The target is a methyltransferase domain-containing protein.

Target sequence: MPYWQRLFVELPHPGISQSRLIEILEPRPRERLLEIGPGTGYYSLPVAERLDGGRLEILDIQKEMLDHVTRAAGERGIANIAAWEGDAQELIFEDNRFHGAYLTVTLGEVPDQDAALRELARVVKPGGRVVVGEMVFDPHMVTLGSLRERAGRAGLVYERKLGTPLAYFARFRVPNAAR

Starting design, a minibinder: PLSPEDEEFMRMVMRALSNMMLVVRFMRELDDDDDDDDDEENERLRRDYREIFIWLLQLLIRLIRMHQ

Structure prediction before any mutation:
Amino acid sequence: MPYWQRLFVELPHPGISQSRLIEILEPRPRERLLEIGPGTGYYSLPVAERLDGGRLEILDIQKEMLDHVTRAAGERGIANIAAWEGDAQELIFEDNRFHGAYLTVTLGEVPDQDAALRELARVVKPGGRVVVGEMVFDPHMVTLGSLRERAGRAGLVYERKLGTPLAYFARFRVPNAAR
Amino acid sequence: PLSPEDEEFMRMVMRALSNMMLVVRFMRELDDDDDDDDDEENERLRRDYREIFIWLLQLLIRLIRMHQ
Repeated sequence: MPYWQRLFVELPHPGISQSRLIEILEPRPRERLLEIGPGTGYYSLPVAERLDGGRLEILDIQKEMLDHVTRAAGERGIANIAAWEGDAQELIFEDNRFHGAYLTVTLGEVPDQDAALRELARVVKPGGRVVVGEMVFDPHMVTLGSLRERAGRAGLVYERKLGTPLAYFARFRVPNAAR
Repeated sequence: PLSPEDEEFMRMVMRALSNMMLVVRFMRELDDDDDDDDDEENERLRRDYREIFIWLLQLLIRLIRMHQ
């Protein structure tokens, strides 16, 4: 029952707003996207609404969080979210399943961040993107410098960020298999 | 000896205060770089820092209320 989790849910998300996620993630109709650690679905619902003819797949190790998001989606008439119980360090998905993936205030909770980033690089298609959001009031915040180093080791190519060192979204690209 | 809840409270307060000081430092560094003529980008960054600072203040207020 950490204080910061209750406050994060109840207060605005400075620097990592829903609109900033939409701007840098660029969800498009017909896409299949992955969200790791959806929390209450704060980002899940707006993203799913942008995927007309597509699907948002959400993954969490806590079934209770997934049930909450599914219920909230149902209340808003959102039918294109699929929930999966699982571990980000060993994703249950096949290679090249997703056009993109994102996680916010989640990577710092994963014991093996390198494994999680390798799995994201595996399940996202060549040319797809991975977006990570972080903010300073998370006691487990991953700094952009640390993120760039780890993502690079996982084969992800840094493209850009939105925000400040204290609250940011960073986008990475899965290299194309050029032929 | 502090309870686990009191220790978490103190950590969160100290983190919020430290982060508020960090925001002030970043804002001063932004102002000190006035040879950079990108006023629009600098204003966007100032807005971000101000929002983070206000959020940290709201966090402190909420922490105090929740701890009582």

Every structure and outcome below is computed, not measured, so each statement about binding is a prediction from a modelled interface.

**Trial 1: D48T/L63F**

Q: Two positions on the binder's second helix change together. D48T swaps an acid for a small polar residue, and L63F swaps an aliphatic side chain for an aromatic ring. What happens to predicted binding?

A: It is greatly reduced, and the starting design stays the current lead. In the lead, D48 forms a salt bridge with the target's R20 and lies against T164, while L63 rests on the target's Y3. With both mutations in place, the model no longer settles on a dependable placement, so no new contacts can be read. Threonine has no charge to offer R20, which probably hurts, but the pair cannot show which mutation matters more.

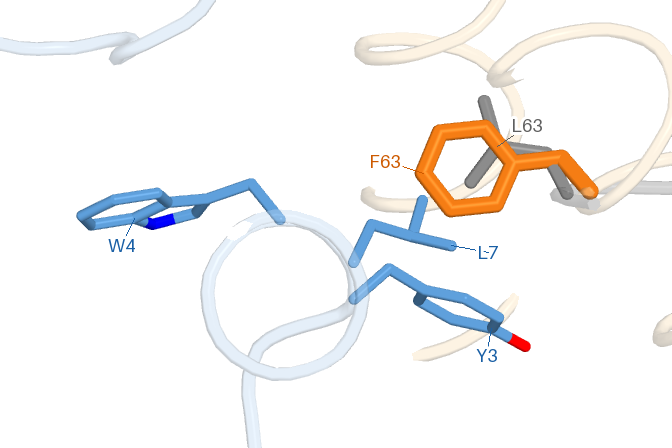
Close-up of L63F laid onto the earlier design's pose, with the old side chain in gray, the new one in orange and the target's Y3, W4 and L7 in blue. Throughout, dashed lines are the polar contacts of just the one model drawn; only those that persist from model to model count as bonds in the text.

**Trial 2: L63I**

Q: The same second-helix position now changes alone, from leucine to its isomer isoleucine. Does the branch point matter here?

A: Predicted binding is essentially unchanged, and the current lead stays. L63 sits against the target's Y3, whereas I63 leans on the target's L7. The binder's W55 also picks up a contact with the target's F8. The two side chains are equally greasy and the same size, which likely explains why one nonpolar neighbor can stand in for another.

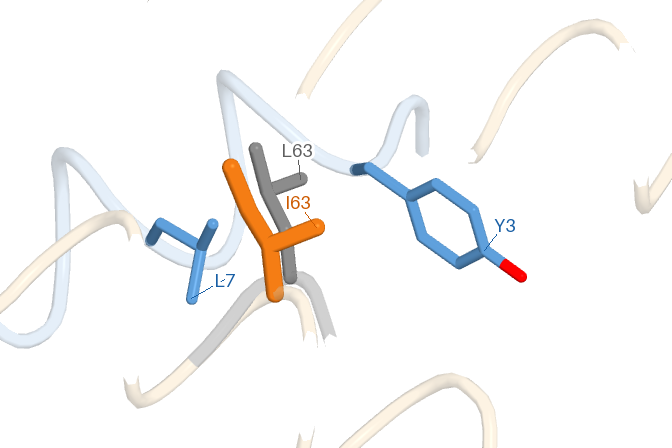
Close-up of L63I beside the target's Y3 and L7.

**Trial 3: E5Q/W55Q/L59I**

Q: One mutation falls on the first helix (E5Q) and two on the second (W55Q and L59I). What is the net effect of the three?

A: Predicted binding is about unchanged, so none of them is carried forward. Q5 gains a hydrogen bond to the target's Y3, where E5 has no lasting contact. Q55 keeps W55's contacts with the target's L11, P12 and P14, and its side chain still hydrogen-bonds to the backbone of P12, but the contact with F137 goes. I59 trades the target's L7 for F137, and the binder's M12 now reaches F137 too. Gains and losses may be cancelling, though this trial alone cannot separate them.

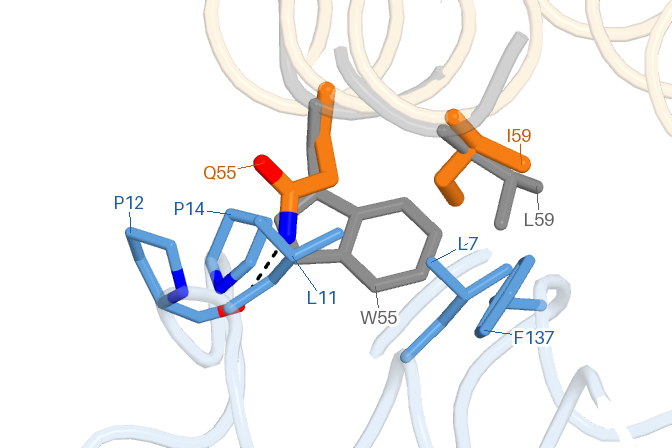
Close-up of W55Q and L59I beside the target's L7, L11, P12, P14 and F137.

**Trial 4: E8D/D48S**

Q: E8D shortens an acid on the first helix, and D48S replaces an acid on the second with a small polar residue. How does the pair fare?

A: Predicted binding is reduced, and the current lead stays. E8 only grazes the target's P2 and Y3, while D48 holds the salt bridge with R20 and touches T164. The variant has no reliable modelled placement, so its own contacts are unknown. Serine, like threonine in trial 1, is uncharged and cannot pair with R20, a likely contributor, although E8D changes at the same time.

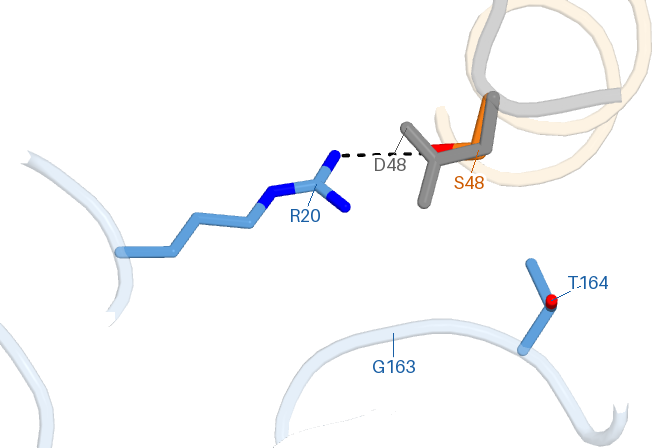
Close-up of D48S beside the target's R20, G163 and T164.

**Trial 5: Y49K/L63F**

Q: Two second-helix positions change: Y49K turns an aromatic residue into a basic one, and L63F returns in new company. What does the model say?

A: Predicted binding is greatly reduced, and the lead is kept. Y49 lies over the target's T164 and L166, and L63 rests on Y3. Again the model finds no trustworthy placement for the variant. Lysine's charge is probably a poor match for the nonpolar L166, but L63F is present as well, so the blame stays shared.

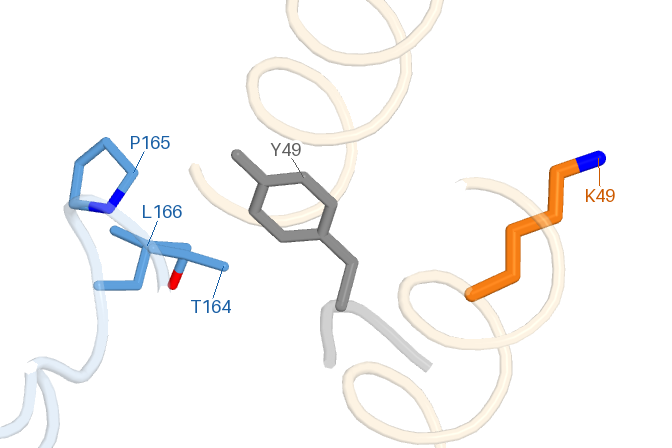
Close-up of Y49K laid onto the earlier design's pose, beside the target's T164, P165 and L166.

**Trial 6: L59I**

Q: L59I, one of the three mutations in trial 3, is now made alone on the second helix. What does it do without the others?

A: Predicted binding is greatly improved, and L59I is carried forward in a new current lead. L59 sits on the target's L7, while I59 contacts L11 and F137 instead. Three first-helix residues of the binder, M12, R15 and A16, also come into contact with F137. The nonpolar isoleucine seems to suit this greasy patch. Since trial 3 includes the same mutation without the gain, E5Q and W55Q together appear to offset it there.

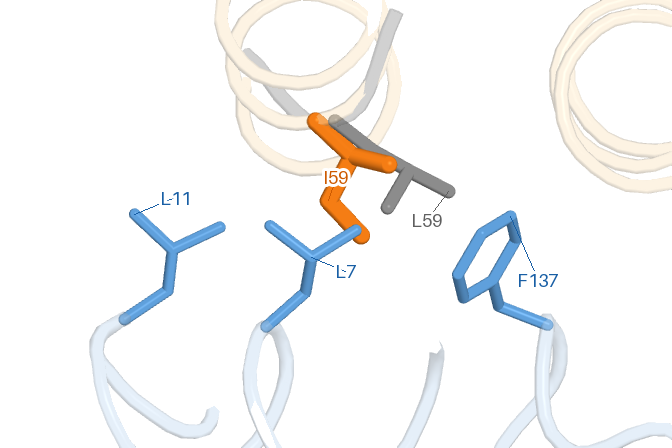
Close-up of L59I beside the target's L7, L11 and F137.

**Trial 7: M12Q/L63S/M66Q**

Q: Three nonpolar residues become polar: M12Q on the first helix, L63S and M66Q on the second. Can this surface accept them?

A: Predicted binding is greatly reduced, and the current lead stays. M12 touches the target's Y3, W4 and F137, but Q12 keeps only Y3. L63 and M66 both cover Y3 and L7; S63 has no lasting contact, and Q66 only brushes R6. The binder's R15 and A16 lose F137, and the N19 side chain loses its hydrogen bond to the backbone of F137. Polar side chains probably make poor partners for these aromatic and aliphatic target residues, though the three mutations cannot be ranked.

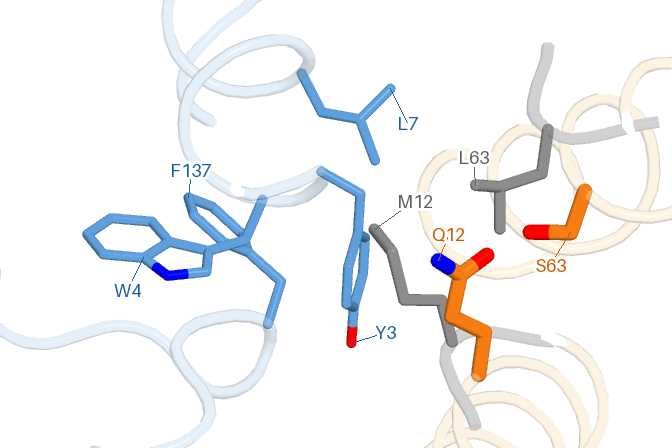
Close-up of M12Q and L63S beside the target's Y3, W4, L7 and F137.

**Trial 8: E8M/I52L**

Q: E8M replaces an acid with a nonpolar residue on the first helix, and I52L exchanges one aliphatic isomer for another on the second. What is the result?

A: Predicted binding is improved, and both mutations join the current lead. E8 makes only slight contact with the target's Y3 and W4, and M8 shows no lasting contact at all. I52 touches L166 and A167, while L52 touches V136 and L166. These contacts shift without clearly growing, so they do not explain the gain, and the credit cannot be divided.

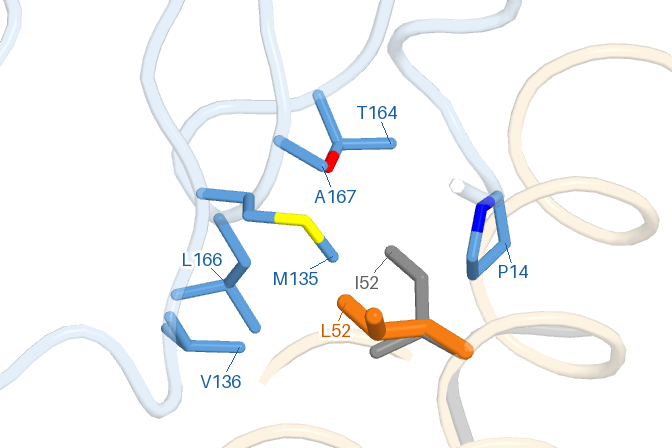
Close-up of I52L beside the target's P14, M135, V136, T164, L166 and A167.

**Trial 9: L22A/F26L/L45R**

Q: L22A and F26L trim side chains on the first helix, and L45R puts a basic residue on the second. How does the trio compare with the lead?

A: Predicted binding is greatly reduced, and the lead does not change. A22 still meets the target's L166, as L22 does, but with a much smaller side chain. F26 covers P165 and L166, and L26 keeps only L166. L45 lightly contacts G163 and T164; R45 rests on T164 but brings its positive charge near the target's K161. Lost nonpolar bulk and charge repulsion are both plausible causes, and the trial does not tell them apart.

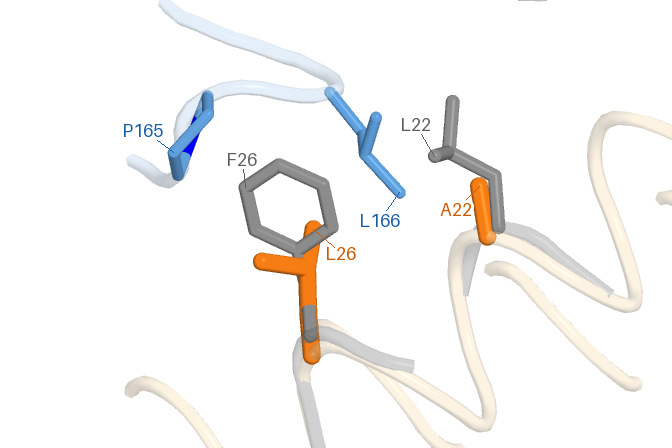
Close-up of L22A and F26L beside the target's P165 and L166.

**Trial 10: M12L/W55G/R62M**

Q: M12L is a nonpolar exchange on the first helix. On the second, W55G removes a large ring and R62M swaps a charged side chain for a nonpolar one. Where does that leave predicted binding?

A: It is improved, and all three mutations are carried forward. L12 keeps M12's contacts with the target's W4 and F137. W55 touches F8, L11, P14, M135 and F137, with a side-chain hydrogen bond to the backbone of P12; G55 gives up nearly all of this, keeping a faint contact with P14. Meanwhile R62 meets only L11, but M62 reaches L7, E10, L11 and P12. Nonpolar M62 may make up for part of the lost tryptophan, though no single mutation can claim the gain.

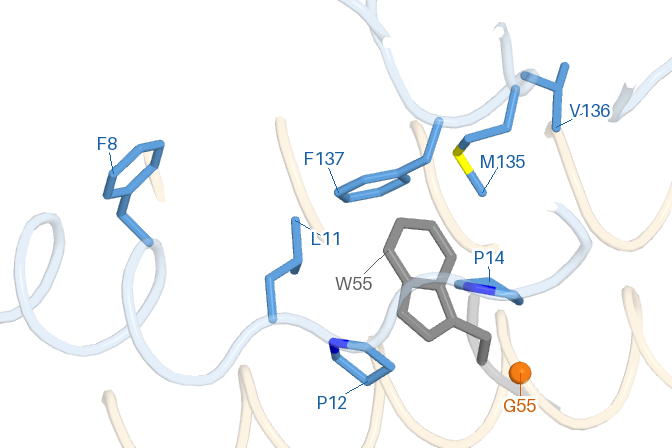
Close-up of W55G beside the target's F8, L11, P12, P14, M135, V136 and F137.

**Trial 11: D33N/N42R**

Q: D33N removes a negative charge in the binder's loop, and N42R adds a positive one near the start of the second helix. Does predicted binding respond?

A: It is essentially unchanged, and the current lead stays. Neither position has a lasting contact with the target before or after the mutations. Their distance from the interface likely explains the small effect.

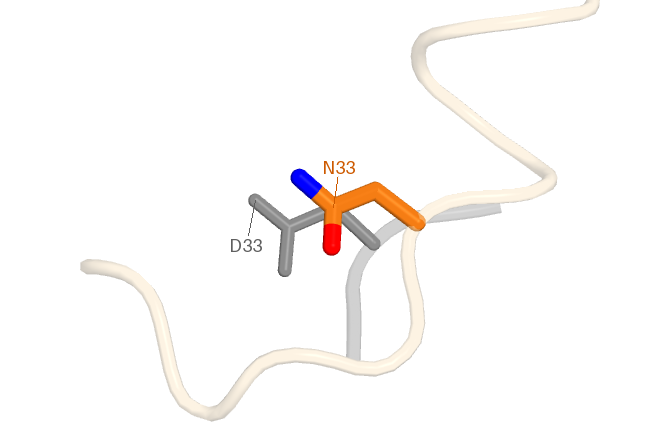
Close-up of D33N, with no target residue close enough to be drawn.

**Trial 12: E5D/L63I**

Q: E5D shortens an acid on the first helix, and L63I is tried again on the second, now in the updated lead. What changes?

A: Predicted binding stays about the same, so the lead is kept. E5 lies against the target's W4, while D5 moves to Y3. Both L63 and I63 sit on L7, and the binder's M62 loses its contact with L11. Each mutation preserves the character of its side chain, acidic or aliphatic, which fits the flat result.

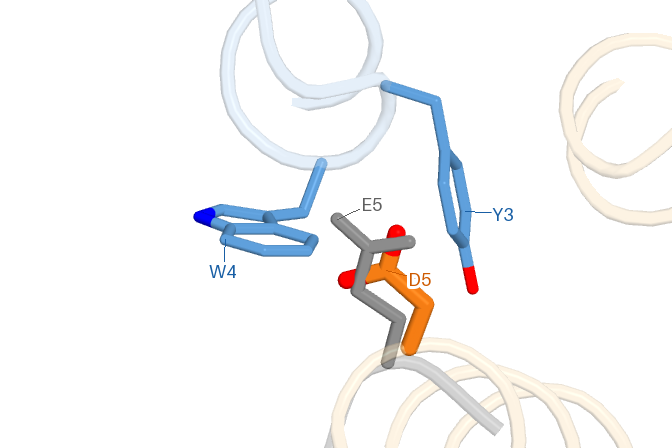
Close-up of E5D beside the target's Y3 and W4.

**Trial 13: F26H/E43A/L63I**

Q: F26H places a more polar ring on the first helix, while E43A and L63I alter the second. What do the three do together?

A: Predicted binding is roughly unchanged, and the current lead stays. F26 covers the target's P165 and L166, and H26 holds on to L166 alone. Position 43 has no lasting contact either way, and position 63 remains on L7. M62 again loses L11. Histidine is still aromatic, which may help it stay against L166.

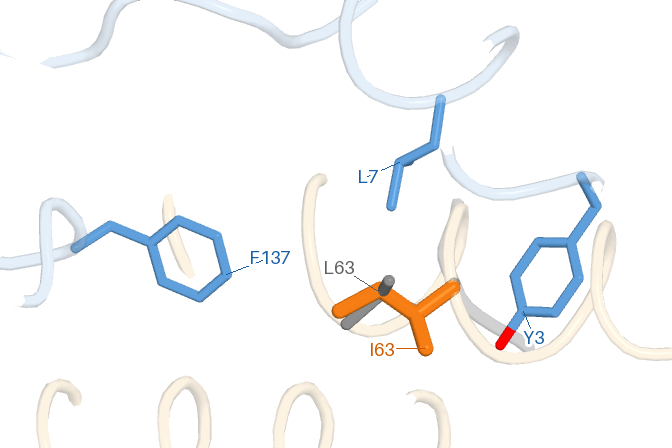
Close-up of L63I beside the target's Y3, L7 and F137.

**Trial 14: F26H/L63I**

Q: This is the previous combination with E43 left in place. Does restoring that acid make a difference?

A: No difference stands out: predicted binding is again about unchanged, and the lead stays. H26 keeps L166 but not P165, I63 stays on L7, and the binder's N19 gains a contact with F137. Comparing the two trials suggests that E43A has little effect of its own, as expected for a residue without target contacts.

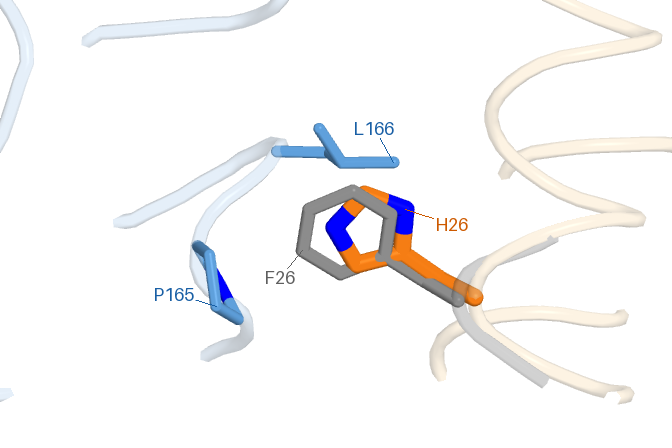
Close-up of F26H beside the target's P165 and L166.

**Trial 15: I59L/M62R**

Q: Two second-helix positions return to their residues in the starting design, I59L and M62R. What happens in the present lead?

A: Predicted binding is greatly reduced, and neither mutation is kept. I59 touches the target's L11, P12, P14 and F137, while L59 touches L7 and L11. M62 spans L7, E10, L11 and P12, but R62 keeps only L7. New contacts do appear: L12 meets F8, and H67 hydrogen-bonds to Y3. They do not make up the difference. Charged arginine probably suits this largely nonpolar patch less well than methionine, but the two reversals are not separated.

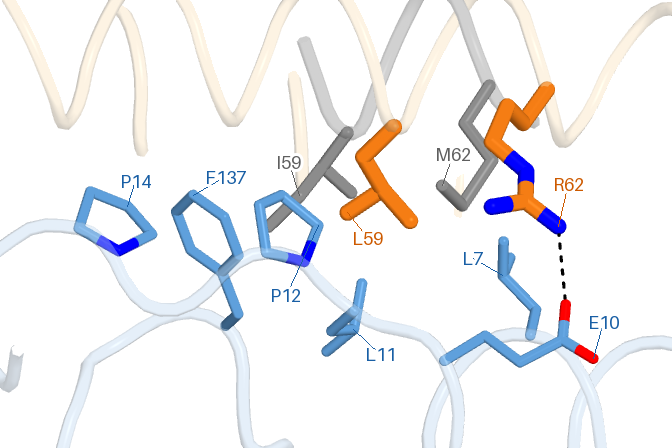
Close-up of I59L and M62R beside the target's L7, E10, L11, P12, P14 and F137.

**The overall best**

The lead from trial 10 is the overall best, with predicted binding greatly improved over the starting design. It carries E8M, M12L, I52L, W55G, L59I and R62M.

Final design: PLSPEDEMFMRLVMRALSNMMLVVRFMRELDDDDDDDDDEENERLRRDYRELFIGLLQILIMLIRMHQ

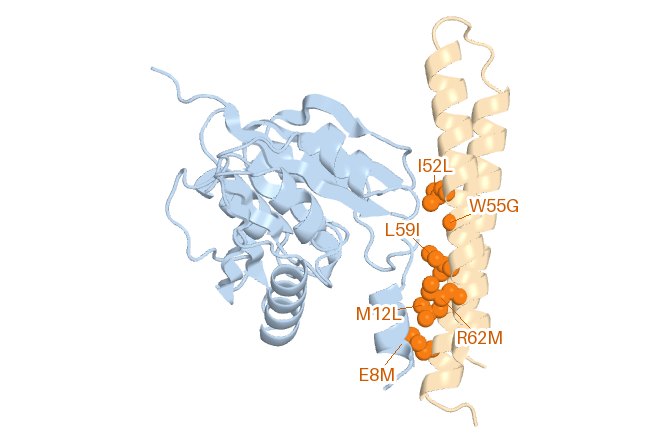
The whole final complex, with the target in pale blue, the binder in pale orange and the side chains that differ from the start as orange spheres.

**What this target wants from a binder**

The predictions favor two helices that present nonpolar side chains to a greasy surface. Position 59 gives the clearest lesson: isoleucine, against the target's L11 and F137, does much better than leucine when changed alone. Next to it, methionine at 62 looks better than arginine, though it is only ever tested alongside other mutations.

At position 12, methionine and leucine both serve against W4 and F137, while glutamine appears only in a trial that fares badly. Position 63 accepts leucine or isoleucine equally; phenylalanine and serine there appear only in poor combinations. Leucine at 52 belongs to an improved pair. Position 26 tolerates phenylalanine or histidine against L166. Tryptophan at 55 is not essential once the other changes are in place.

Charge matters at the edge. Keeping D48 opposite the target's R20 is favored, since both uncharged replacements come with losses, though always with a second mutation. Keeping Y49 over T164 is also the safer choice. An added arginine at 45, near K161, is best avoided, with the caution that two other mutations accompany it.

Positions 33, 42 and 43 lie away from the target, and changing them offers little predicted benefit.